# Mutating a nanobody against a Corynebacterium DUF4259 protein

The starting design was a 125-residue nanobody modelled on an acidic, mostly helical face of its target, a DUF4259 domain-containing protein from Corynebacterium.

Target sequence: MSGWEAEVFEVESNIDLLDELADLDSESIVEEVSDLVRIAAEQGAQAEEQDNAQLAATLLAIWAGAPFSDRELAQDYPFILGLRGRGEEDIREIAAGLLEQVESDEDLDAYIEALS

Starting nanobody: QVQLQESGGGTVQPGGSLKLSCSAAPEILSSIGSMGWFRQAPGQEREFVAGIRWRRGSTYYADSVKGRFTISRDNAMNAVYLQMNSVKAEDTAVYYCAAAKLIGLLSIEGVYDYWGQGTQVTVSS

Predicted structure:
């Protein structure tokens, strides 16, 4: 249970996005998350949308091997752990860049290292 | 062909109310993940007003309209609405309806794949 995990997954706008993603099939979830990361990196994201971009980058990190410990969220949103292995290398590099720009007191090294 | 059509624009007194509508053509409905409203006043850049995620209906608002404007969706009519209450002179603008295939990043103009032609709202006494 990392501090970053709590910080990103407890944001109300991120819970709203998880709910929306849960209605999609696995391929569509991967595509949406990848597209969110790409567009946020290219065009910028502000306020609530920055939170969504950070959630998307964190999901890609978890799928690349980063830890996730919240059992209730994993039950509510099976795709968090269920899509391990997904995410193309170029999108992972972009996601790492987004997480490197995060201004947080929490340590994001495990997530950034997983995306590398 | 017109894929999004706004209606309901017009003149309204300060403090008054106005409801805008936007209908989506049937051929794009299955691909819509989100819809939004933008506005552009003379001499200004187009700015985000409100957005709605299509499936679950979660909504997002620019700070300048929070508490005064409400975005909503009517599944039966394949339409999105913007209820404008307590309008101010600053709300005078051309209002554009937009739709995106993506479900996130509602305030980013470049996300939107379809745009209406706009409807004028004028707030004057």
């Amino acid at each position: 249970m990392s501090g970053w995990e709590a910080e990103v997954f407890e944001v109300e706008s991120n819970i709203d996005l998880l709910d929306e993603l849960a209605d999609l099939d696995s391929e569509s979830i991967v595509e949406e998350v990848s597209d969110l990361v790409r567009i946020a990196a290219e065009q910028g994201a502000q306020a609530e949308e920055q939170d969504n971009a950070q959630l998307a980058a964190t999901l890609l990190a978890i799928w690349a091997g980063a830890p996730f410990s919240d059992r209730e969220l994993a039950q509510d949103y099976p795709f968090i752990l269920g899509l391990r292995g997904r995410g193309e290398e170029d999108i992972r590099e972009i996601a790492a860049g987004l997480l490197e720009q995060v201004e947080s007191d929490e340590d994001l090294d495990a997530y950034i290292e997983a995306l590398s | 062909q017109v894929q999004l059509q706004e209606s309901g624009g017009g003149t309204v007194q300060p403090g008054g109310s106005l409801k805008l509508s936007c209908s989506a053509a049937p051929e794009i409905l299955s691909s819509i993940g989100s819809m939004g409203w933008f506005r552009q006043a003379p001499g200004q850049e187009r700015e985000f007003v409100a957005g709605i995620r299509w499936r679950r209906g979660s909504t997002y608002y620019a700070d300048s309209v929070k508490g005064r404007f409400t975005i909503s969706r009517d599944n039966a009519m394949n339409a999105v609405y913007l209820q404008m209450n307590s309008v101010k002179a600053e709300d005078t603008a051309v209002y554009y309806c937009a739709a995106a295939k993506l479900i996130g990043l509602l305030s980013i103009e470049g996300v939107y794949d379809y745009w209406g032609q706009g409807t004028q709202v004028t707030v004057s006494s």

Residues are numbered sequentially along each chain, not by an antibody scheme. In the binder's CDR2, R53, R55 and R56 lay against target L17, D19, E20 and D23. In CDR3, L105 rested on target L36, I39 and E49, while nearby binder residues hydrogen-bonded to target E32 and E49. All structures and binding outcomes here were computed, not measured.

## Step 1: L102R/I108A

L102R/I108A was annotated as enhancing predicted affinity and was carried forward. Binder L102 had lain against target E32 and D35, whereas arginine formed salt bridges with target E31 and D35. Binder A108 still touched target Q43 but no longer reached A45. Charge pairing probably helped, though neither mutation was tested alone.

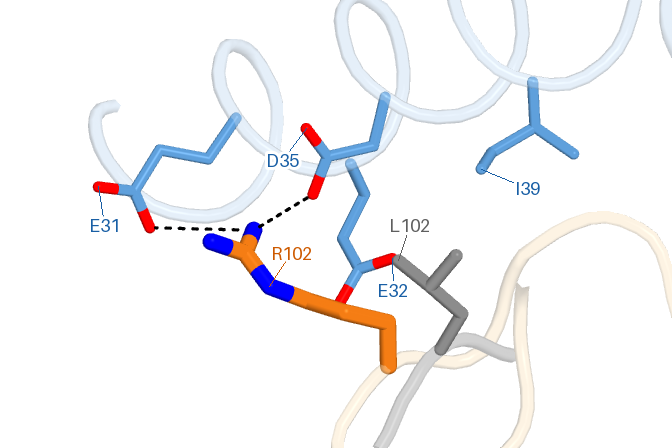
L102R beside target E31, E32, D35 and I39, with the old side chain gray, the new one orange and target residues blue. These views use one predicted model apiece and draw its polar contacts as dashes; the text goes by what most predictions agree on, which may be fewer bonds.

## Step 2: G33R/R55L

The computed binding call for G33R/R55L was a gain, and both mutations joined the parent sequence. In CDR1, G33 had lacked a stable contact, and arginine added a salt bridge to target E32. Binder position 55 exchanged contact with target D23 for a backbone hydrogen bond to target E20. Either mutation could have been responsible.

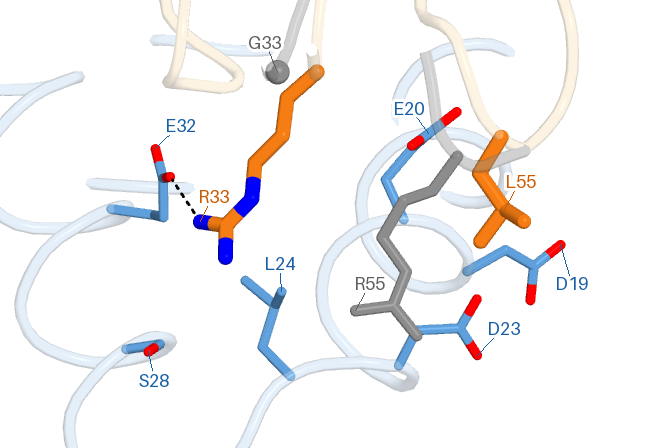
G33R and R55L with target D19, E20, D23 and E32.

## Step 3: R53G

The binder carrying R53G fell far short of the parent sequence in predicted binding. R53 had leaned on target E20 and hydrogen-bonded to target N52. Without that side chain the nanobody could not be placed reliably, suggesting that it anchored CDR2.

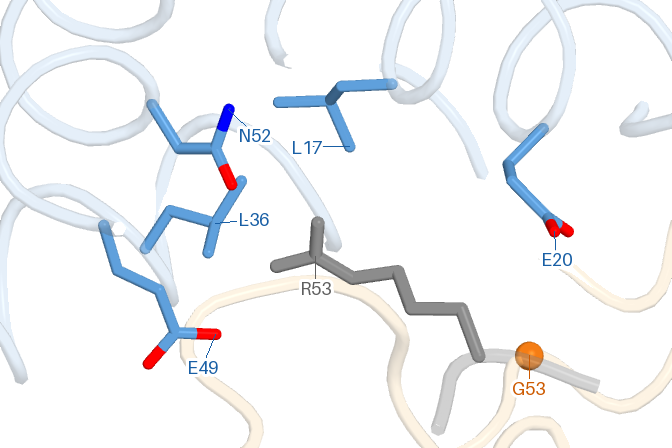
R53G with target L17, E20, E49 and N52.

## Step 4: R56P

As for R56P, the binder was predicted to bind worse. R56 had contacted target D19 and E20, with a backbone hydrogen bond to the latter, but proline touched only target D16. Binder L55 lost its bond to E20 too. Proline is rigid and lacks a backbone NH, which may have disturbed the loop.

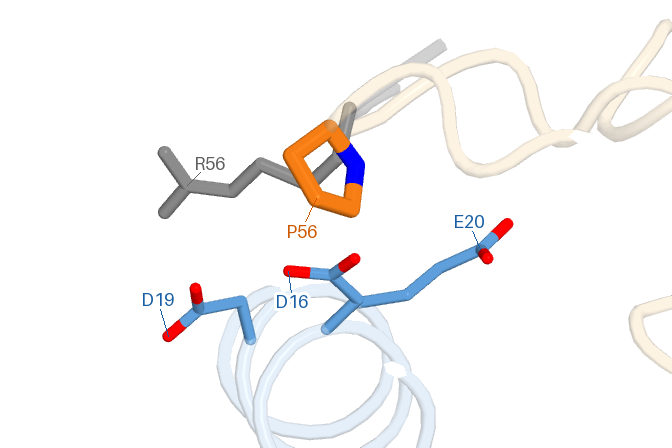
R56P with target D16, D19 and E20.

## Step 5: G57K/L105Q

G57K/L105Q was annotated as sharply reducing predicted affinity. Binder G57 had only grazed target E20, while L105 had nestled among target L36, I39, A40, A45 and E49. No dependable binding mode remained. A polar glutamine in that largely hydrophobic patch was a plausible cause, but the lysine may also have contributed.

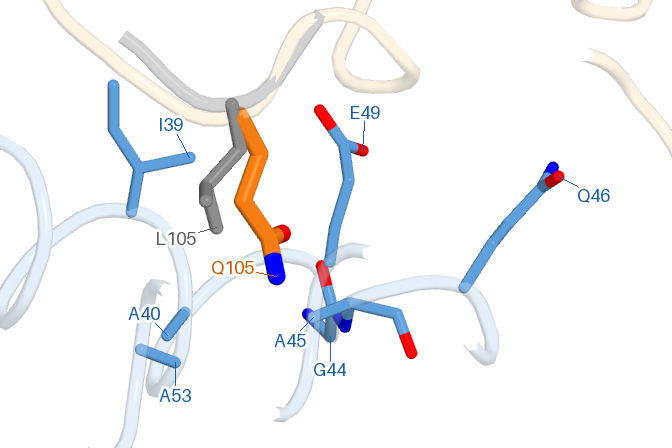
L105Q, laid onto the parent's pose, with target I39, A40, A45 and E49.

## Step 6: R56K

The computed call for R56K was essentially no change, so the parent sequence stayed. Lysine preserved arginine's contacts with target D19 and E20 and added a salt bridge to target D23. The loss of binder L55's backbone bond to E20 may have offset that addition.

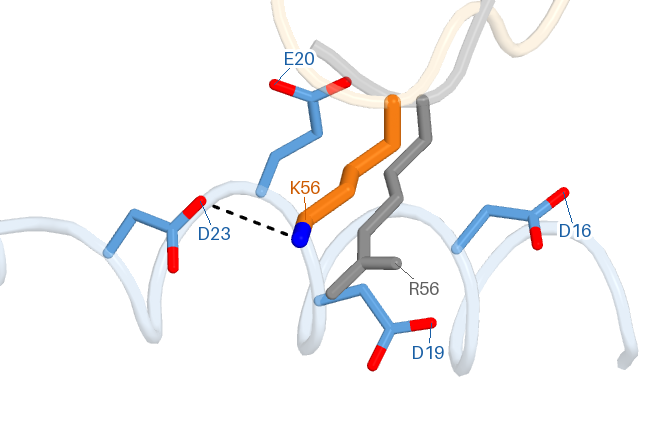
R56K with target D16, D19, E20 and D23.

## Step 7: R33K/V111D

With R33K/V111D, the binder greatly underperformed the parent sequence in modelled binding. R33 had paired with target E32 and V111 had touched target I39, but the variant found no convincing placement. Lysine kept the positive charge, whereas aspartate put an acid beside a hydrophobic residue. The latter seemed the harsher change, though the two were not separated.

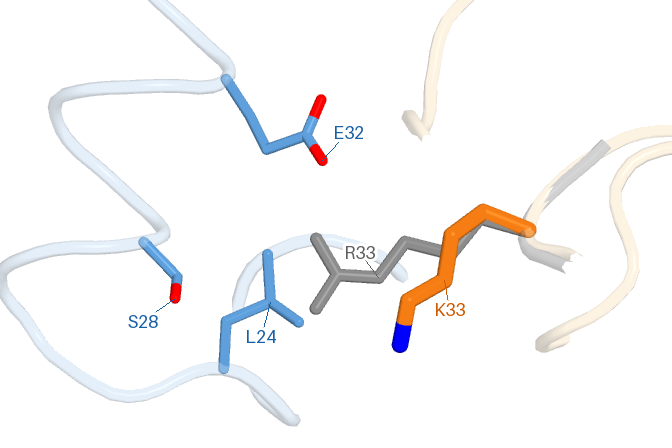
R33K, laid onto the parent's pose, with target L24, S28 and E32.

## Step 8: L105E

As for L105E, predicted binding ended up far worse. Leucine's fit against target L36, I39, A40 and A45 gave way to a complex too uncertain to interpret. Burying a charge there, close to target E49, was probably very costly.

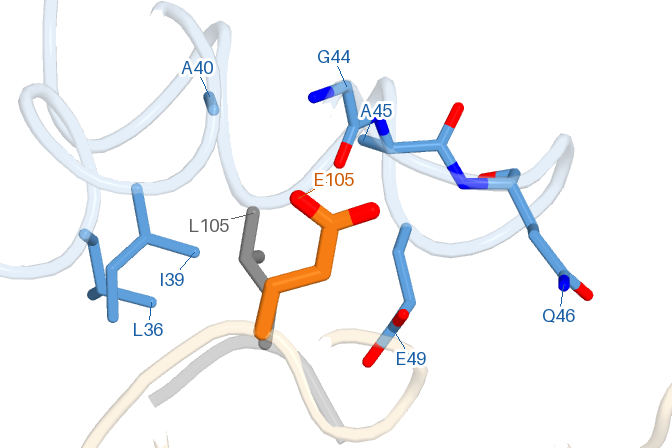
L105E, laid onto the parent's pose, with target L36, I39, A40, A45 and E49.

## Step 9: A108H

A108H was annotated as roughly neutral for predicted affinity and was not kept. Alanine had touched only target Q43. Histidine also reached target I39 and hydrogen-bonded to the backbone of target G44. However, binder V111 left I39 and binder R33 lost its salt bridge, perhaps cancelling the benefit.

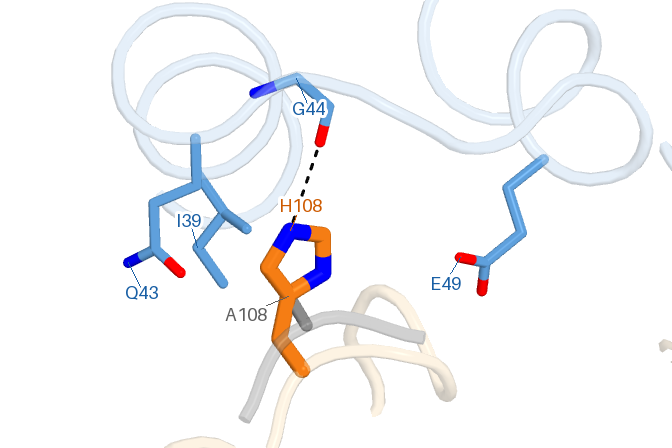
A108H with target I39, Q43 and G44.

## Step 10: A108L

The computed binding call for A108L was a loss. Leucine added contacts with target I39 and G44, but binder L105 lost I39, and binder R33 and R56 shifted among the target's acids. The larger side chain may have competed with L105 for the same surface.

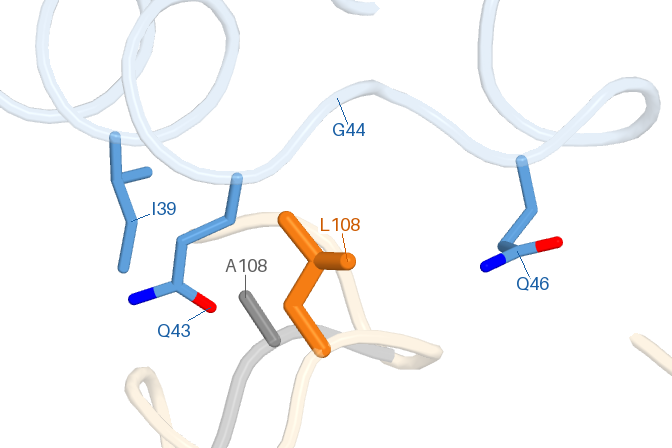
A108L with target I39, Q43, G44 and Q46.

## Step 11: R56V

The binder carrying R56V outperformed the parent sequence in predicted binding and replaced it. Valine kept the contacts with target D19 and E20, including the backbone bond, and also touched target D16. Binder R33 switched from target E32 to D23, and framework Y61 gained a backbone bond to target E48. Taken with the lysine and proline results, this suggested that backbone bonding and compact packing mattered more here than charge.

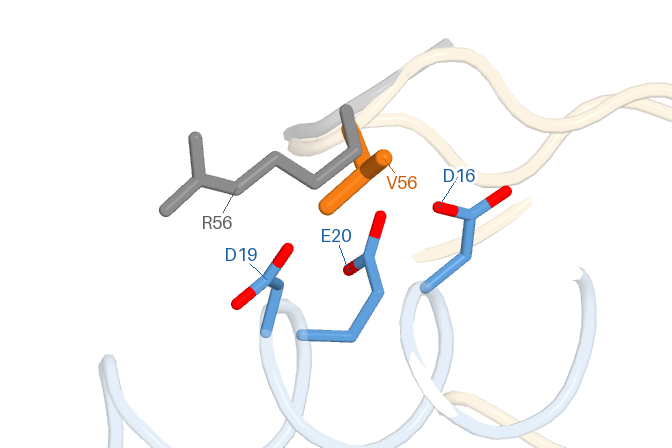
R56V with target D16, D19 and E20.

## Step 12: G110E

As for G110E, the binder was predicted to bind better, and the mutation was kept. Glycine had merely brushed target Q43. Glutamate formed a salt bridge with target R38 and lay against target I39, which binder V111 released. Pairing with a basic residue on this acidic face apparently outweighed the nearby negative charge of target E42.

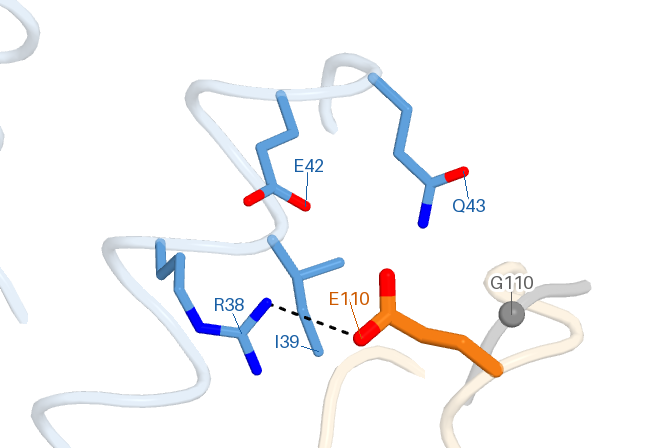
G110E with target R38, I39, E42 and Q43.

## Step 13: R102N

R102N was annotated as reducing predicted affinity. Arginine had formed a salt bridge with target D35, while asparagine simply touched target E32. The bridge seemed to be worth more than any relief from repulsion by nearby target R38.

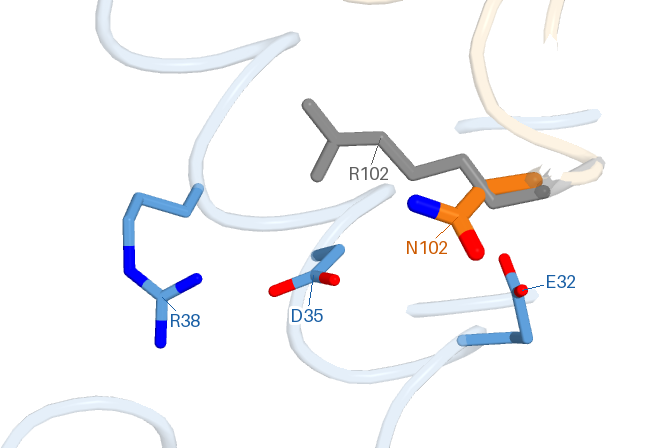
R102N with target E32, D35 and R38.

## Step 14: L106F

The computed binding call for L106F was a large loss. Both residues made the same backbone hydrogen bond to target E49, although binder Y60 lost contact with E49 and binder E110 with target I39. These modest changes did not explain the size of the drop.

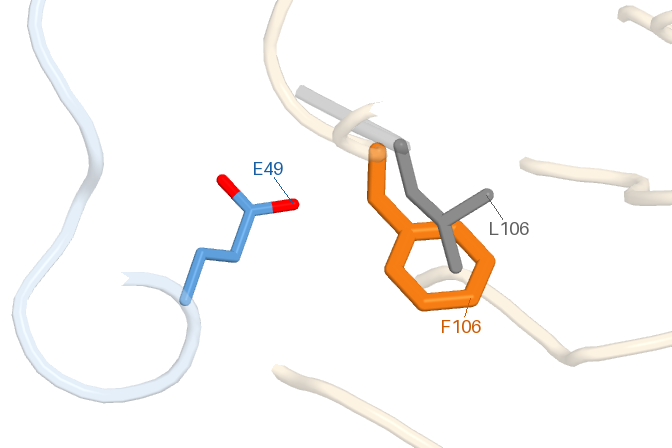
L106F with target E49.

## Step 15: R53I

With R53I, the binder trailed far behind the parent sequence in modelled binding. Arginine had engaged target E20 and N52, and without it there was again no trustworthy pose. Hydrophobic bulk apparently could not replace its reach, charge or hydrogen bonding.

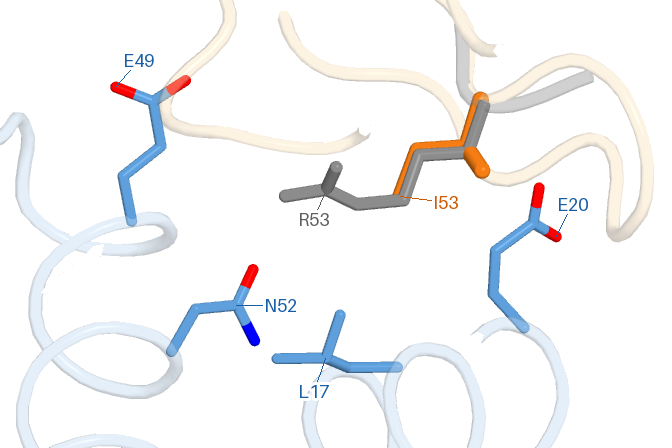
R53I with target L17, E20, E49 and N52.

## Step 16: G104Y

As for G104Y, expected binding ended up much worse. Glycine had skimmed target E32 and L36. Tyrosine reached target I39, which binder E110 lost, while binder R102 gained salt bridges to target E31 and E32. The contacts alone did not account for the result, but the loop may have needed glycine's small size or flexibility.

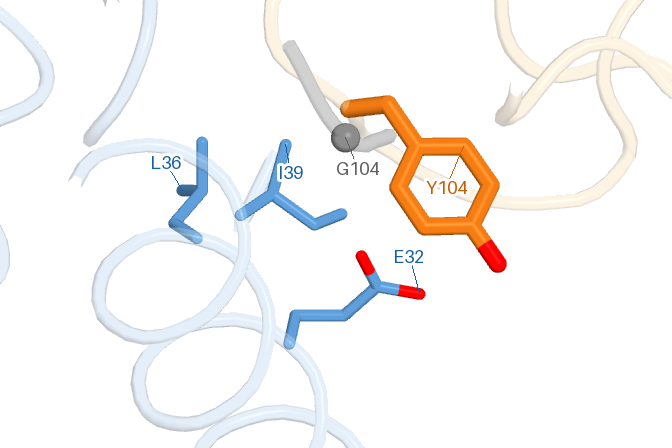
G104Y with target E32, L36 and I39.

## Step 17: S58K

S58K was annotated as lowering predicted affinity. Serine had hydrogen-bonded to target D16, whereas lysine lay against target S13 and D16 with neither that bond nor a salt bridge. A short, well-placed hydroxyl seemed to suit this site better than a long, charged chain.

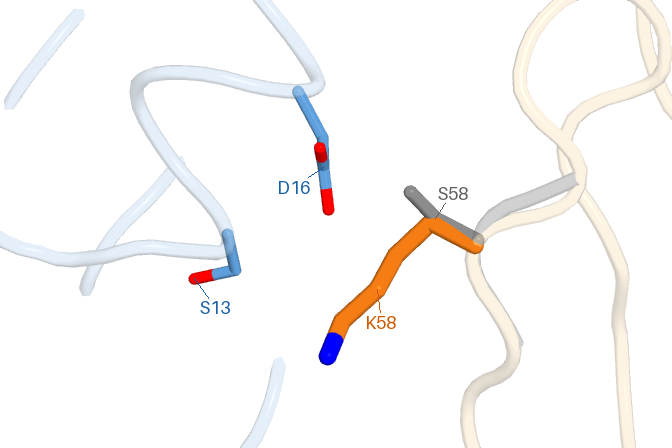
S58K with target S13 and D16.

## G33R/R55L/R56V/L102R/I108A/G110E

The best design combined the mutations of steps 1, 2, 11 and 12. It was predicted to bind far better than the start, with a confidently modelled interface.

Final sequence: QVQLQESGGGTVQPGGSLKLSCSAAPEILSSIRSMGWFRQAPGQEREFVAGIRWLVGSTYYADSVKGRFTISRDNAMNAVYLQMNSVKAEDTAVYYCAAAKRIGLLSAEEVYDYWGQGTQVTVSS

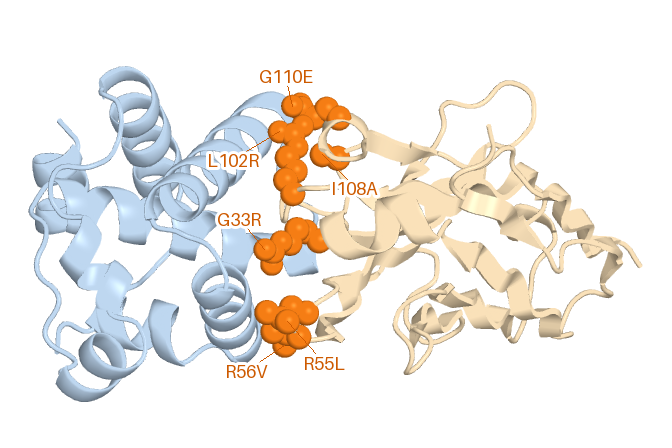
The whole final complex, with the target pale blue, the binder pale orange and side chains that differ from the start as orange spheres.

## What this target wants from a binder

The predictions favored two binder anchors: arginine at 53, against target E20 and N52, and leucine at 105, in the hydrophobic patch around target L36 and I39. Backbone hydrogen bonds from binder I103 to target E32, and from binder L106 and S107 to target E49, flanked that leucine. Along target D16 to E20, the preferred binder residues were a compact valine at 56 and a hydrogen-bonding serine at 58.

Charges were favored where they had a specific partner, as binder R102 had in target D35 and binder E110 in target R38. Binder R33 paired with target D23, though its own contribution was never isolated. Positive charge was not automatically helpful, even on this acidic surface.

The predictions argued against removing the arginine at binder position 53 or 102, and against proline at 56, lysine at 58, aromatic rings at 104 or 106, leucine at 108, and an acid, or probably another polar residue, at 105.